The target is an N-acetyltransferase from Fluviispira, or possibly one domain of it, and the binder is a nanobody of 120 residues.

Target sequence: MFEQFENCILNGHLVTLRPLVLKDEEALIGCFSIDYFKYFPIHYVSSKEVVSNAIERKLKNISMPFLIIENKSSKAIGMTSFANVRLHDKSLEIGSTFIENHYQKLGYNVECKLLLLQYLFENLSMNRIEFKADKLNTKSNLAMEKLGFVKEGVFRNHMIMPDGRLRDSVYYSVIKEEWPQTKRIIIDRFNKKLSQYHN

Starting nanobody: EVQLVESGGGLVQAGGSLRLSCAASGFSLSSRNAYWYRQAPGKEREWVAAIHKLGDTAYADSVKGRFTISRDNSKNTVYLQMNSLKPEDTAVYYCNVLDETDSGYYYYYWGQGTQVTVSS

In silico complex, binder last:
Amino acid sequence: MFEQFENCILNGHLVTLRPLVLKDEEALIGCFSIDYFKYFPIHYVSSKEVVSNAIERKLKNISMPFLIIENKSSKAIGMTSFANVRLHDKSLEIGSTFIENHYQKLGYNVECKLLLLQYLFENLSMNRIEFKADKLNTKSNLAMEKLGFVKEGVFRNHMIMPDGRLRDSVYYSVIKEEWPQTKRIIIDRFNKKLSQYHN
Amino acid sequence: EVQLVESGGGLVQAGGSLRLSCAASGFSLSSRNAYWYRQAPGKEREWVAAIHKLGDTAYADSVKGRFTISRDNSKNTVYLQMNSLKPEDTAVYYCNVLDETDSGYYYYYWGQGTQVTVSS
Repeated sequence: MFEQFENCILNGHLVTLRPLVLKDEEALIGCFSIDYFKYFPIHYVSSKEVVSNAIERKLKNISMPFLIIENKSSKAIGMTSFANVRLHDKSLEIGSTFIENHYQKLGYNVECKLLLLQYLFENLSMNRIEFKADKLNTKSNLAMEKLGFVKEGVFRNHMIMPDGRLRDSVYYSVIKEEWPQTKRIIIDRFNKKLSQYHN
Repeated sequence: EVQLVESGGGLVQAGGSLRLSCAASGFSLSSRNAYWYRQAPGKEREWVAAIHKLGDTAYADSVKGRFTISRDNSKNTVYLQMNSLKPEDTAVYYCNVLDETDSGYYYYYWGQGTQVTVSS
């Protein structure tokens, strides 16, 4: 599965996604903030740490990282990943996503999800794509719900966070039978963002 | 068995200095990120400083310029040099080390903490 992703370049209207490489640590310096990782299970303190860890996890077949590039400026604006890849079951998780503050709420994340889900369901014929968020991450939970993802439950005391807090995780999914309807919801939300912020 | 033991805490007057140590046993610090956290009475535990396995350091705004994190891999020890101490630095200081399993789970090891008290 990961070898298949090495040439995965997803070109959208606002963003392009491509595989992350080690040299991208320099491109991400300008968009890094410790605050983006408040709800991550690791407390990243530099863009070098973010990228080096993502590359190490890729080499271990744990997750596949992608760089998010803004098309207008050609600047790196964030990162996202495939995790929990189950090739036999045609299932994976999209996670470890951050986008620089200046690009939040303007449709960039909506298009990232559209590009990834379209690729996974339509090109790779996946059965299930899942997402999780810290229950306390209100922004992320609301974003999942607005995109029409189905809430499946809350895993209580799911993880020990870097500061020792016991995290509850909210799980969401999209399945292949739902994708045509979910795709319409995502496209409608993206078009609304385009008309509001990108004319 | 993995253990982290903090030492070097104590009572010091404002403007003074302390050097905290965190000695690790049961694993090597040279391949791992290390952190200092602190917890003042009645407050949540907060991050203070970090040293990445590749040597990069970072600091919370409240301590930047006054505290320095370092490590000595030959002694398997992480240090926190605390200068220009203020009464608001009074807290229990915890050493914390990140490990990652081959299956991709992050696992933090914590020490038991060392008390730092800064009198005015």

The site combines helical target residues (Ile34, Lys48, Glu49, Asn53, Glu56, Arg57, Lys60) with loop residues (Pro41, Ile42, His43, Val45, Ser46, Ile62, Pro162). Numbering is sequential along each chain, with no antibody scheme applied. All structures and outcomes here are computed, and none comes from an assay.

Each trial mutates the incumbent, the best design so far, and is compared with it. The first incumbent is the starting nanobody, which has no reliable modelled position on the target.

## Trial 1: N33Q

N33Q, in CDR1, is predicted to be harmless. The amide side chain grows by one carbon, but the nanobody's placement stays uncertain, and the mutation is not kept.

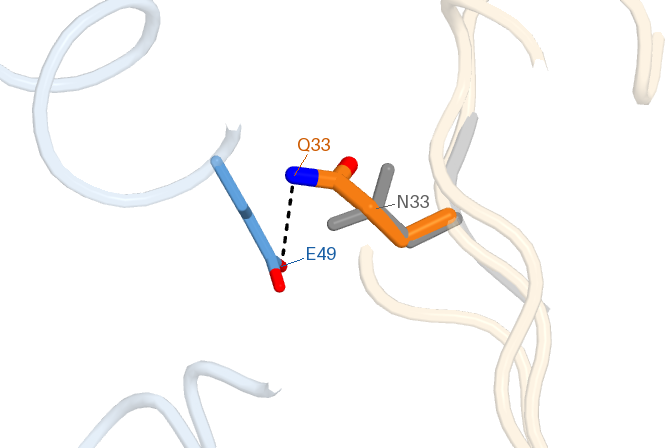
N33Q near target Glu49, with the old side chain gray, the new one orange and target residues blue. The close-ups each come from a single predicted structure, whose polar contacts are dashed; the text goes by what most predictions agree on, which may be fewer bonds.

## Trial 2: S103G

The CDR3 mutation S103G is also predicted to be harmless. Removing the side chain allows more backbone freedom without settling the complex, so the incumbent stands.

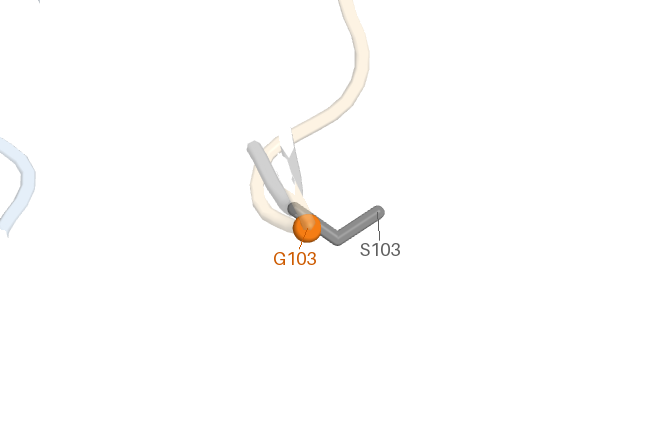
S103G, with no target residue close enough to draw.

## Trial 3: L29V

L29V, in CDR1, is predicted to be very helpful and gives a new incumbent. The nanobody now takes a defined position, yet Val29 makes no lasting contact with the target. The smaller, branched side chain may act indirectly by shaping its loop.

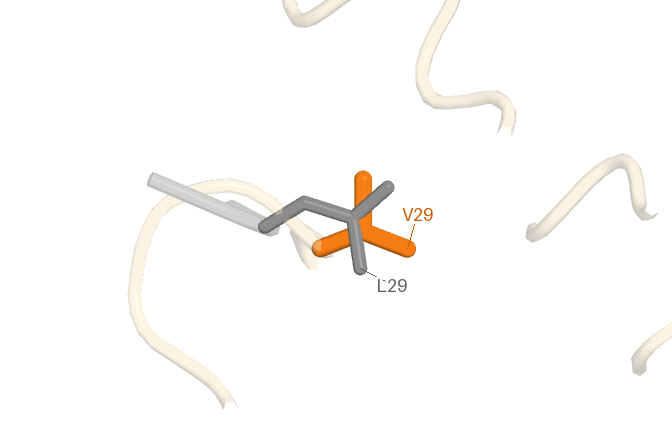
L29V, with no target residue within drawing range.

## Trial 4: K53Y

In CDR2, K53Y is predicted to be very harmful and is dropped. Binder Lys53 forms a salt bridge with target Glu56. Neutral tyrosine cannot supply that positive charge, which may be why the complex becomes uncertain.

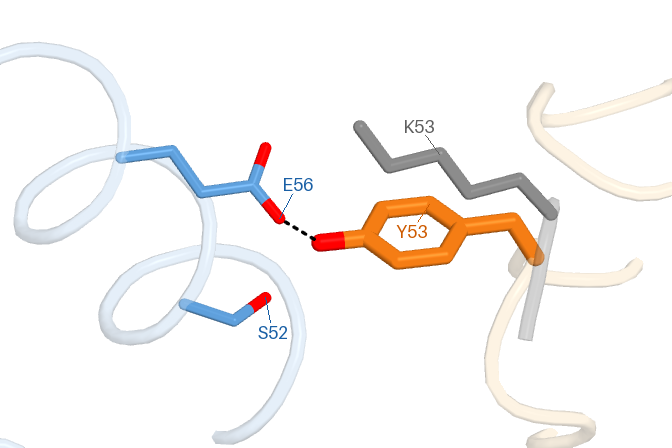
K53Y beside target Ser52 and Glu56.

## Trial 5: Y35K

Y35K, in CDR1, is predicted to be harmful and is not kept. Binder Tyr35 rests against target His43 and hydrogen-bonds to its backbone. Lysine retains the bond and adds a salt bridge to target Glu49, while binder His52, Glu100 and Tyr108 gain contacts. However, binder Tyr37 loses target Pro162 and Asp163, and binder Trp47 leaves His43. These framework losses may outweigh the gains.

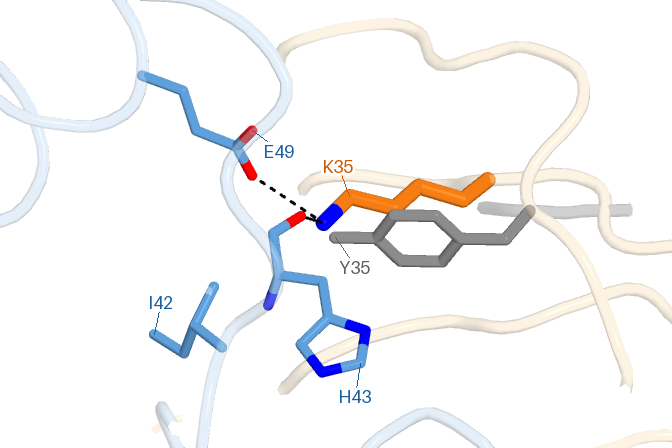
Y35K with target Ile42, His43 and Glu49.

## Trial 6: D56E and L98I

Together, D56E in CDR2 and L98I in CDR3 are predicted to be very harmful, and both are dropped. In the incumbent, Asp56 pairs with target Lys48 and Leu98 lies against target Ile42. The mutations preserve charge and hydrophobicity but alter reach and branching, and the nanobody loses its defined position. Either could be responsible.

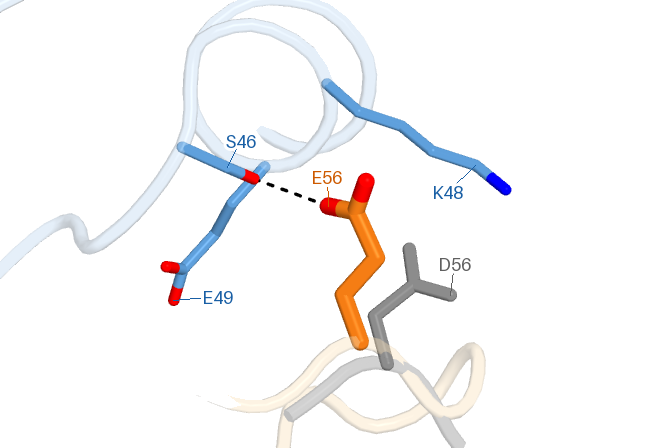
D56E near target Ser46, Lys48 and Glu49.

## Trial 7: D56Q and S103V

Combining D56Q in CDR2 with S103V in CDR3 is predicted to be very harmful, so the incumbent stays. Glutamine lacks the charge that pairs with target Lys48, and valine adds bulk where serine only grazes target Ile62. No reliable complex emerges. The lost salt bridge is a plausible cause, but is not tested separately.

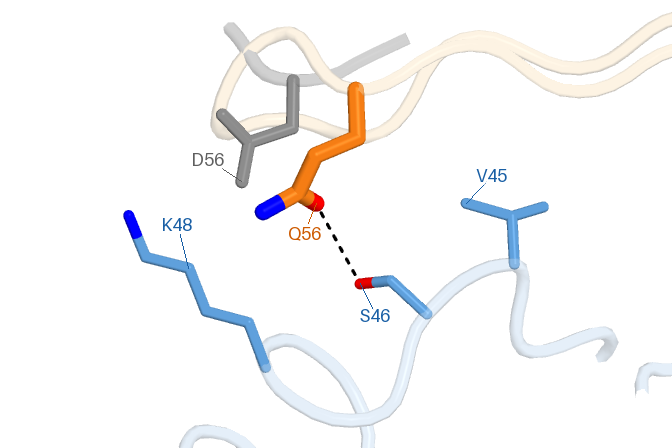
D56Q near target Val45, Ser46 and Lys48.

## Trial 8: S103A and G104M

The CDR3 pair S103A and G104M is predicted to be very harmful and is discarded. Binder Ser103 brushes target Ile62, and the Gly104 backbone hydrogen-bonds to target Arg57. The variant has no dependable placement. Methionine may crowd or restrict the loop, though alanine could also contribute.

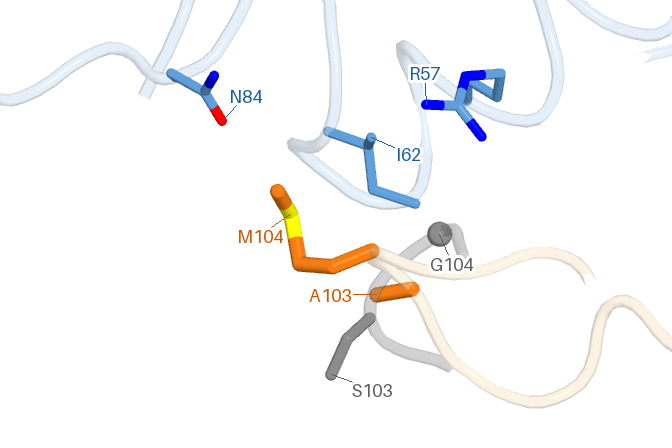
G104M and S103A laid onto the earlier design's pose, with target Arg57, Ile62 and Asn84.

## Trial 9: L98R

L98R, in CDR3, is predicted to be very harmful and is not kept. A long, charged side chain replaces the leucine lying against target Ile42, and the complex becomes uncertain. These surroundings apparently accommodate arginine poorly.

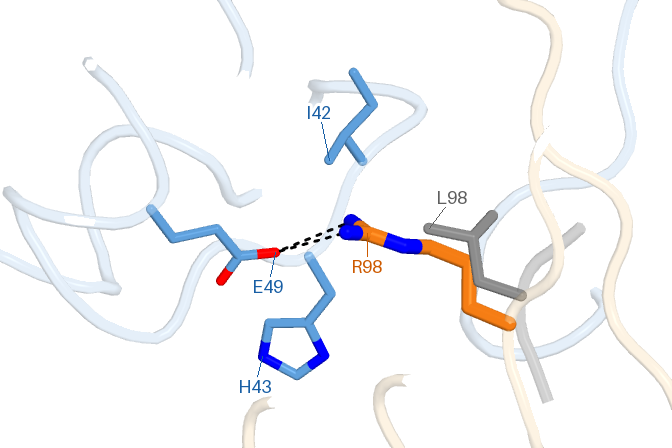
L98R with target Ile42, His43 and Glu49.

## Trial 10: Y35N

In CDR1, Y35N is predicted to be harmless, leaving the incumbent in place. Asparagine gives up tyrosine's packing and hydrogen bond with target His43 and only skims that residue. Binder Trp47 gains a hydrogen bond to His43, which may compensate.

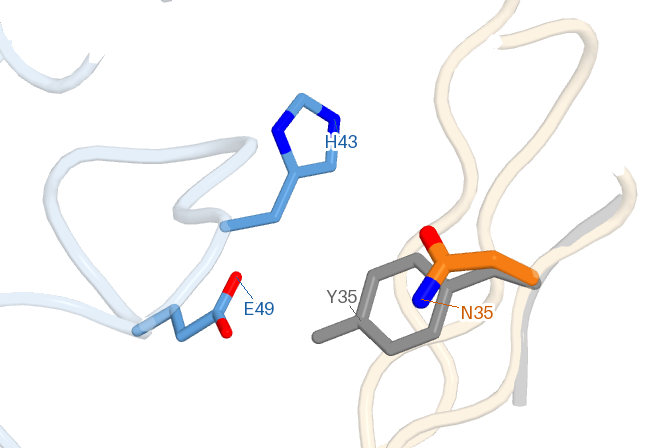
Y35N beside target His43 and Glu49.

## Trial 11: Y106K

The CDR3 mutation Y106K is predicted to be harmful and is dropped. Binder Tyr106 covers target Pro41 and Ile42 and hydrogen-bonds to target Asn53 and Arg57. Lysine keeps the nonpolar contacts but loses those bonds and brings positive charge close to Arg57. Both effects probably count against it, despite a new bond from binder Tyr108 to the Pro41 backbone.

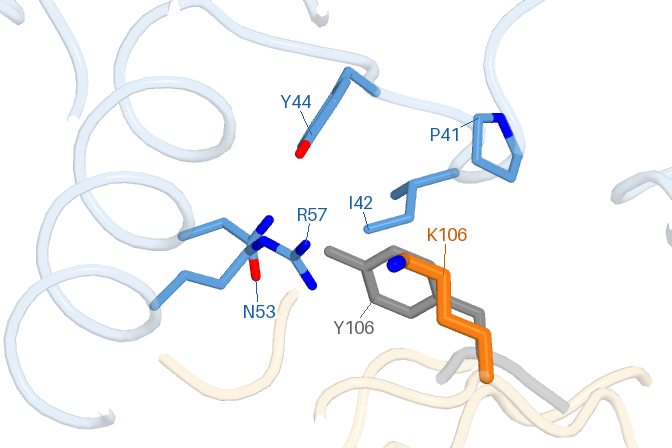
Y106K among target Pro41, Ile42, Tyr44, Asn53 and Arg57.

## Trial 12: K53P

K53P, in CDR2, is predicted to be very harmful and is discarded. Proline removes the charge facing target Glu56 and constrains the backbone, and the nanobody's placement becomes unreliable. Since tyrosine fares similarly, the missing salt bridge is the simplest explanation.

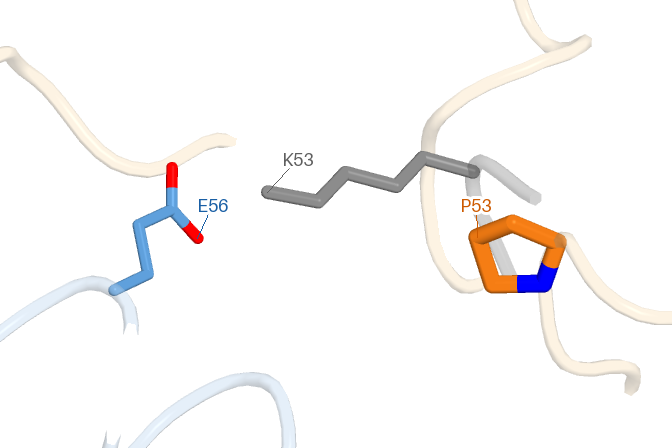
K53P opposite target Glu56.

## Trial 13: H52L and L98R

H52L in CDR2 and L98R in CDR3 are together predicted to be helpful, and both enter the incumbent. Binder His52 lies against target Glu49, whereas leucine reaches target Lys48 as well. Arg98 keeps the contact with target Ile42 and adds a salt bridge to Glu49. Binder Tyr35 shifts from target His43 to Glu49, Tyr108 bonds to the target Pro41 backbone, and Tyr37 loses its bond to target Pro162.

Because L98R alone is predicted to be very harmful, Leu52 appears to change what position 98 tolerates. The value of H52L alone is untested.

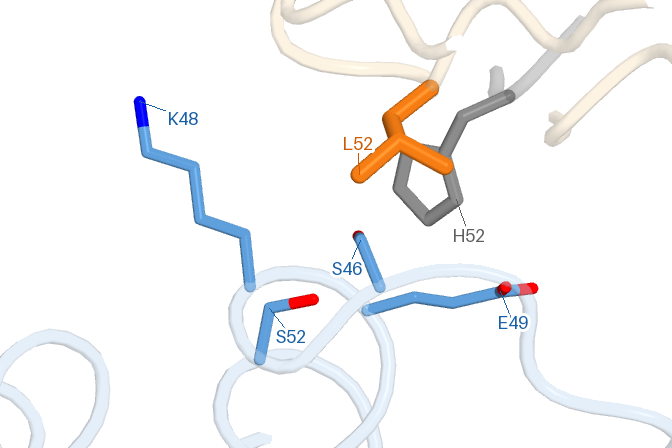
H52L with target Ser46, Lys48, Glu49 and Ser52.

## Trial 14: Y35K

On this incumbent, the CDR1 mutation Y35K is predicted to be helpful and is carried forward. Tyrosine now touches target Val45 and hydrogen-bonds to Glu49. Lysine keeps the Val45 contact, forms a salt bridge with Glu49 and restores the bond to the target His43 backbone. Binder Gly104 and Tyr106 lose their bonds to target Arg57 and Asn53, respectively. The framework losses of trial 5 do not recur, which may explain the reversal.

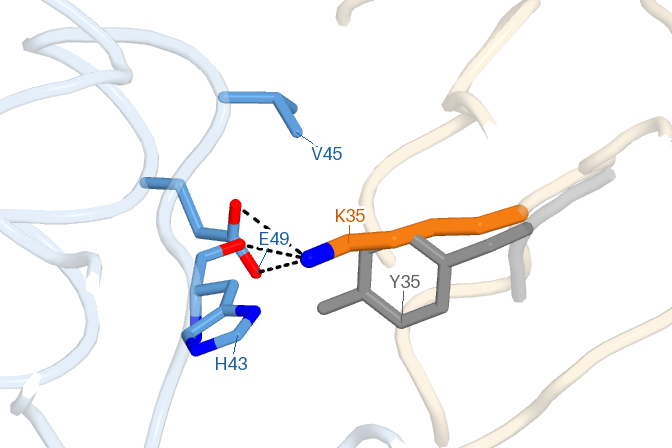
Y35K with target His43, Val45 and Glu49.

## Trial 15: L52R and Y106M

L52R in CDR2 with Y106M in CDR3 is predicted to be very harmful, and neither is kept. Binder Arg52 adds hydrogen bonds to target Ser52 and the Lys48 backbone, but binder Asp56 loses its salt bridge to Lys48. Methionine touches target Ile42 and Arg57 while giving up the Pro41 contact and the hydrogen bond to Arg57. Either set of losses could outweigh the new bonds.

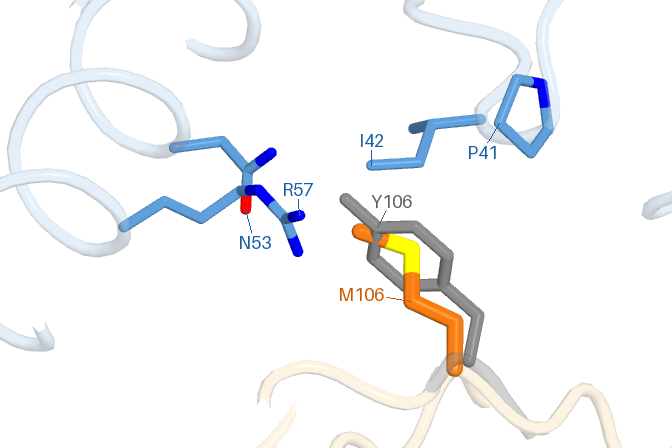
Y106M with target Pro41, Ile42, Asn53 and Arg57.

## Trial 16: A50S

A50S, in CDR2, is predicted to be very harmful and is dropped. Both side chains make only glancing contact with target Val45, and binder Gly104 even regains its bond to target Arg57. The contacts do not explain the result, though a hydroxyl may be costly beside a nonpolar surface.

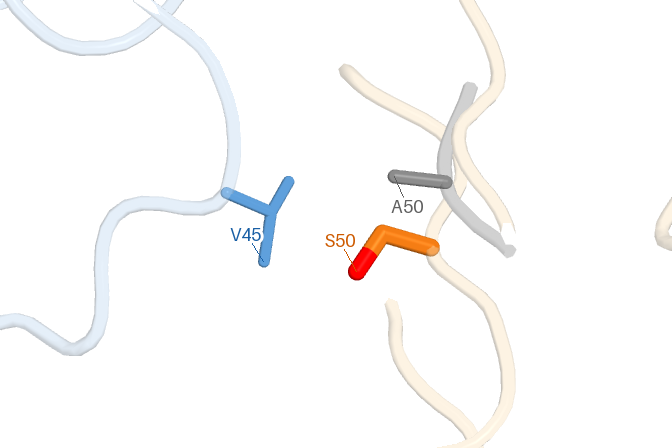
A50S next to target Val45.

## Trial 17: E100Y

In CDR3, E100Y is predicted to be harmful, so the incumbent remains. Binder Glu100 forms a salt bridge with target Arg57. Tyrosine instead hydrogen-bonds to target Glu56 and spreads across Lys60 and Ile62, while binder Gly104 and Tyr106 regain bonds. The charge pair seems to be worth more than this broader contact.

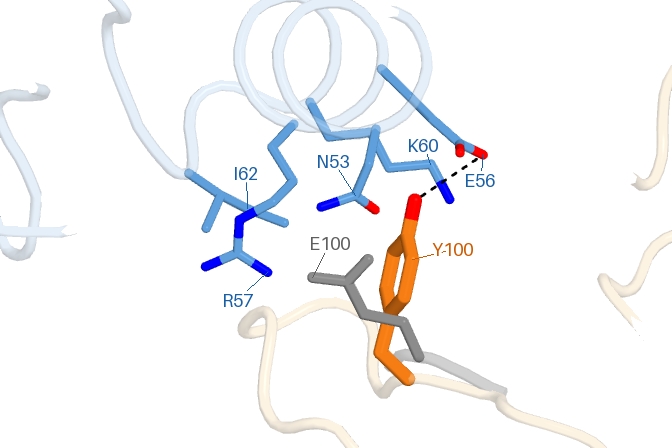
E100Y among target Asn53, Glu56, Arg57, Lys60 and Ile62.

## Trial 18: R98N

The CDR3 mutation R98N is predicted to be harmless and is not adopted. Asparagine still touches target Ile42 but loses arginine's salt bridge to Glu49 and hydrogen bond to Asn53. Binder Tyr108 gains contacts with target Ile42 and Met161, which may compensate. With binder Lys35 available to pair with Glu49, the arginine appears dispensable.

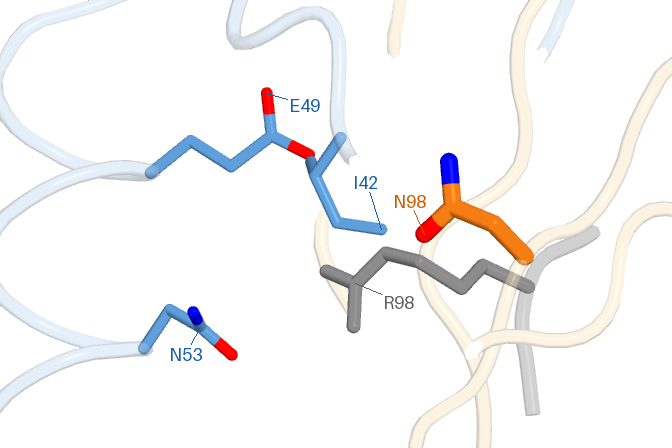
R98N with target Ile42, Glu49 and Asn53.

## What the predictions favor

The best design comes from trial 14 and carries L29V, Y35K, H52L and L98R. It is predicted to be a large improvement on the start, with a confidently modelled interface.

Final nanobody: EVQLVESGGGLVQAGGSLRLSCAASGFSVSSRNAKWYRQAPGKEREWVAAILKLGDTAYADSVKGRFTISRDNSKNTVYLQMNSLKPEDTAVYYCNVRDETDSGYYYYYWGQGTQVTVSS

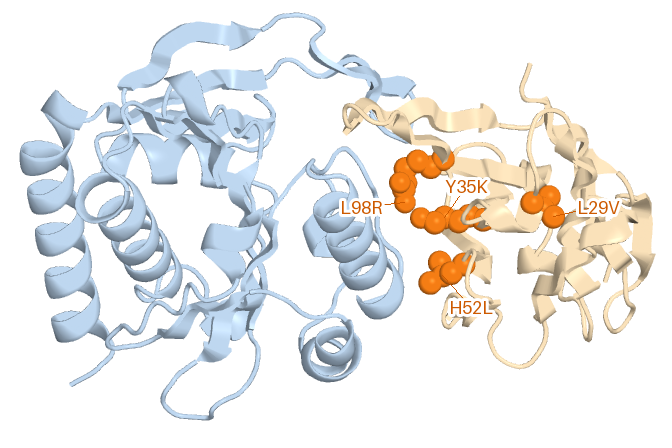
The final complex, with the target pale blue, the binder pale orange and side chains that differ from the start as orange spheres.

The predictions favor complementary charges along the target's helix: binder Lys53 for Glu56, Glu100 for Arg57, Asp56 for Lys48 and, once Leu52 and Arg98 are present, Lys35 for Glu49. The evidence for Asp56 comes only from paired mutations.

Nonpolar contact completes the interface. Binder Leu52 lies along target Lys48 and Glu49, Trp47 covers Ile34 and Val45, and Tyr108 meets Pro162. Tyrosine suits binder position 106, where its ring covers Pro41 and Ile42 and its hydroxyl can bond to Arg57. Position 98 touches Ile42 and, in the final setting, accepts arginine or asparagine. Val29 and Ala50 are favored despite little or no direct contact.

The changes to avoid are removing the charge at binder position 53 or 100, placing a positive side chain at 106 beside target Arg57, introducing serine at 50 and, less certainly, adding bulk at 103 and 104. New positive charges near target Glu49 need to be judged together with their neighbours, since the same mutation can be predicted harmful in one setting and helpful in another.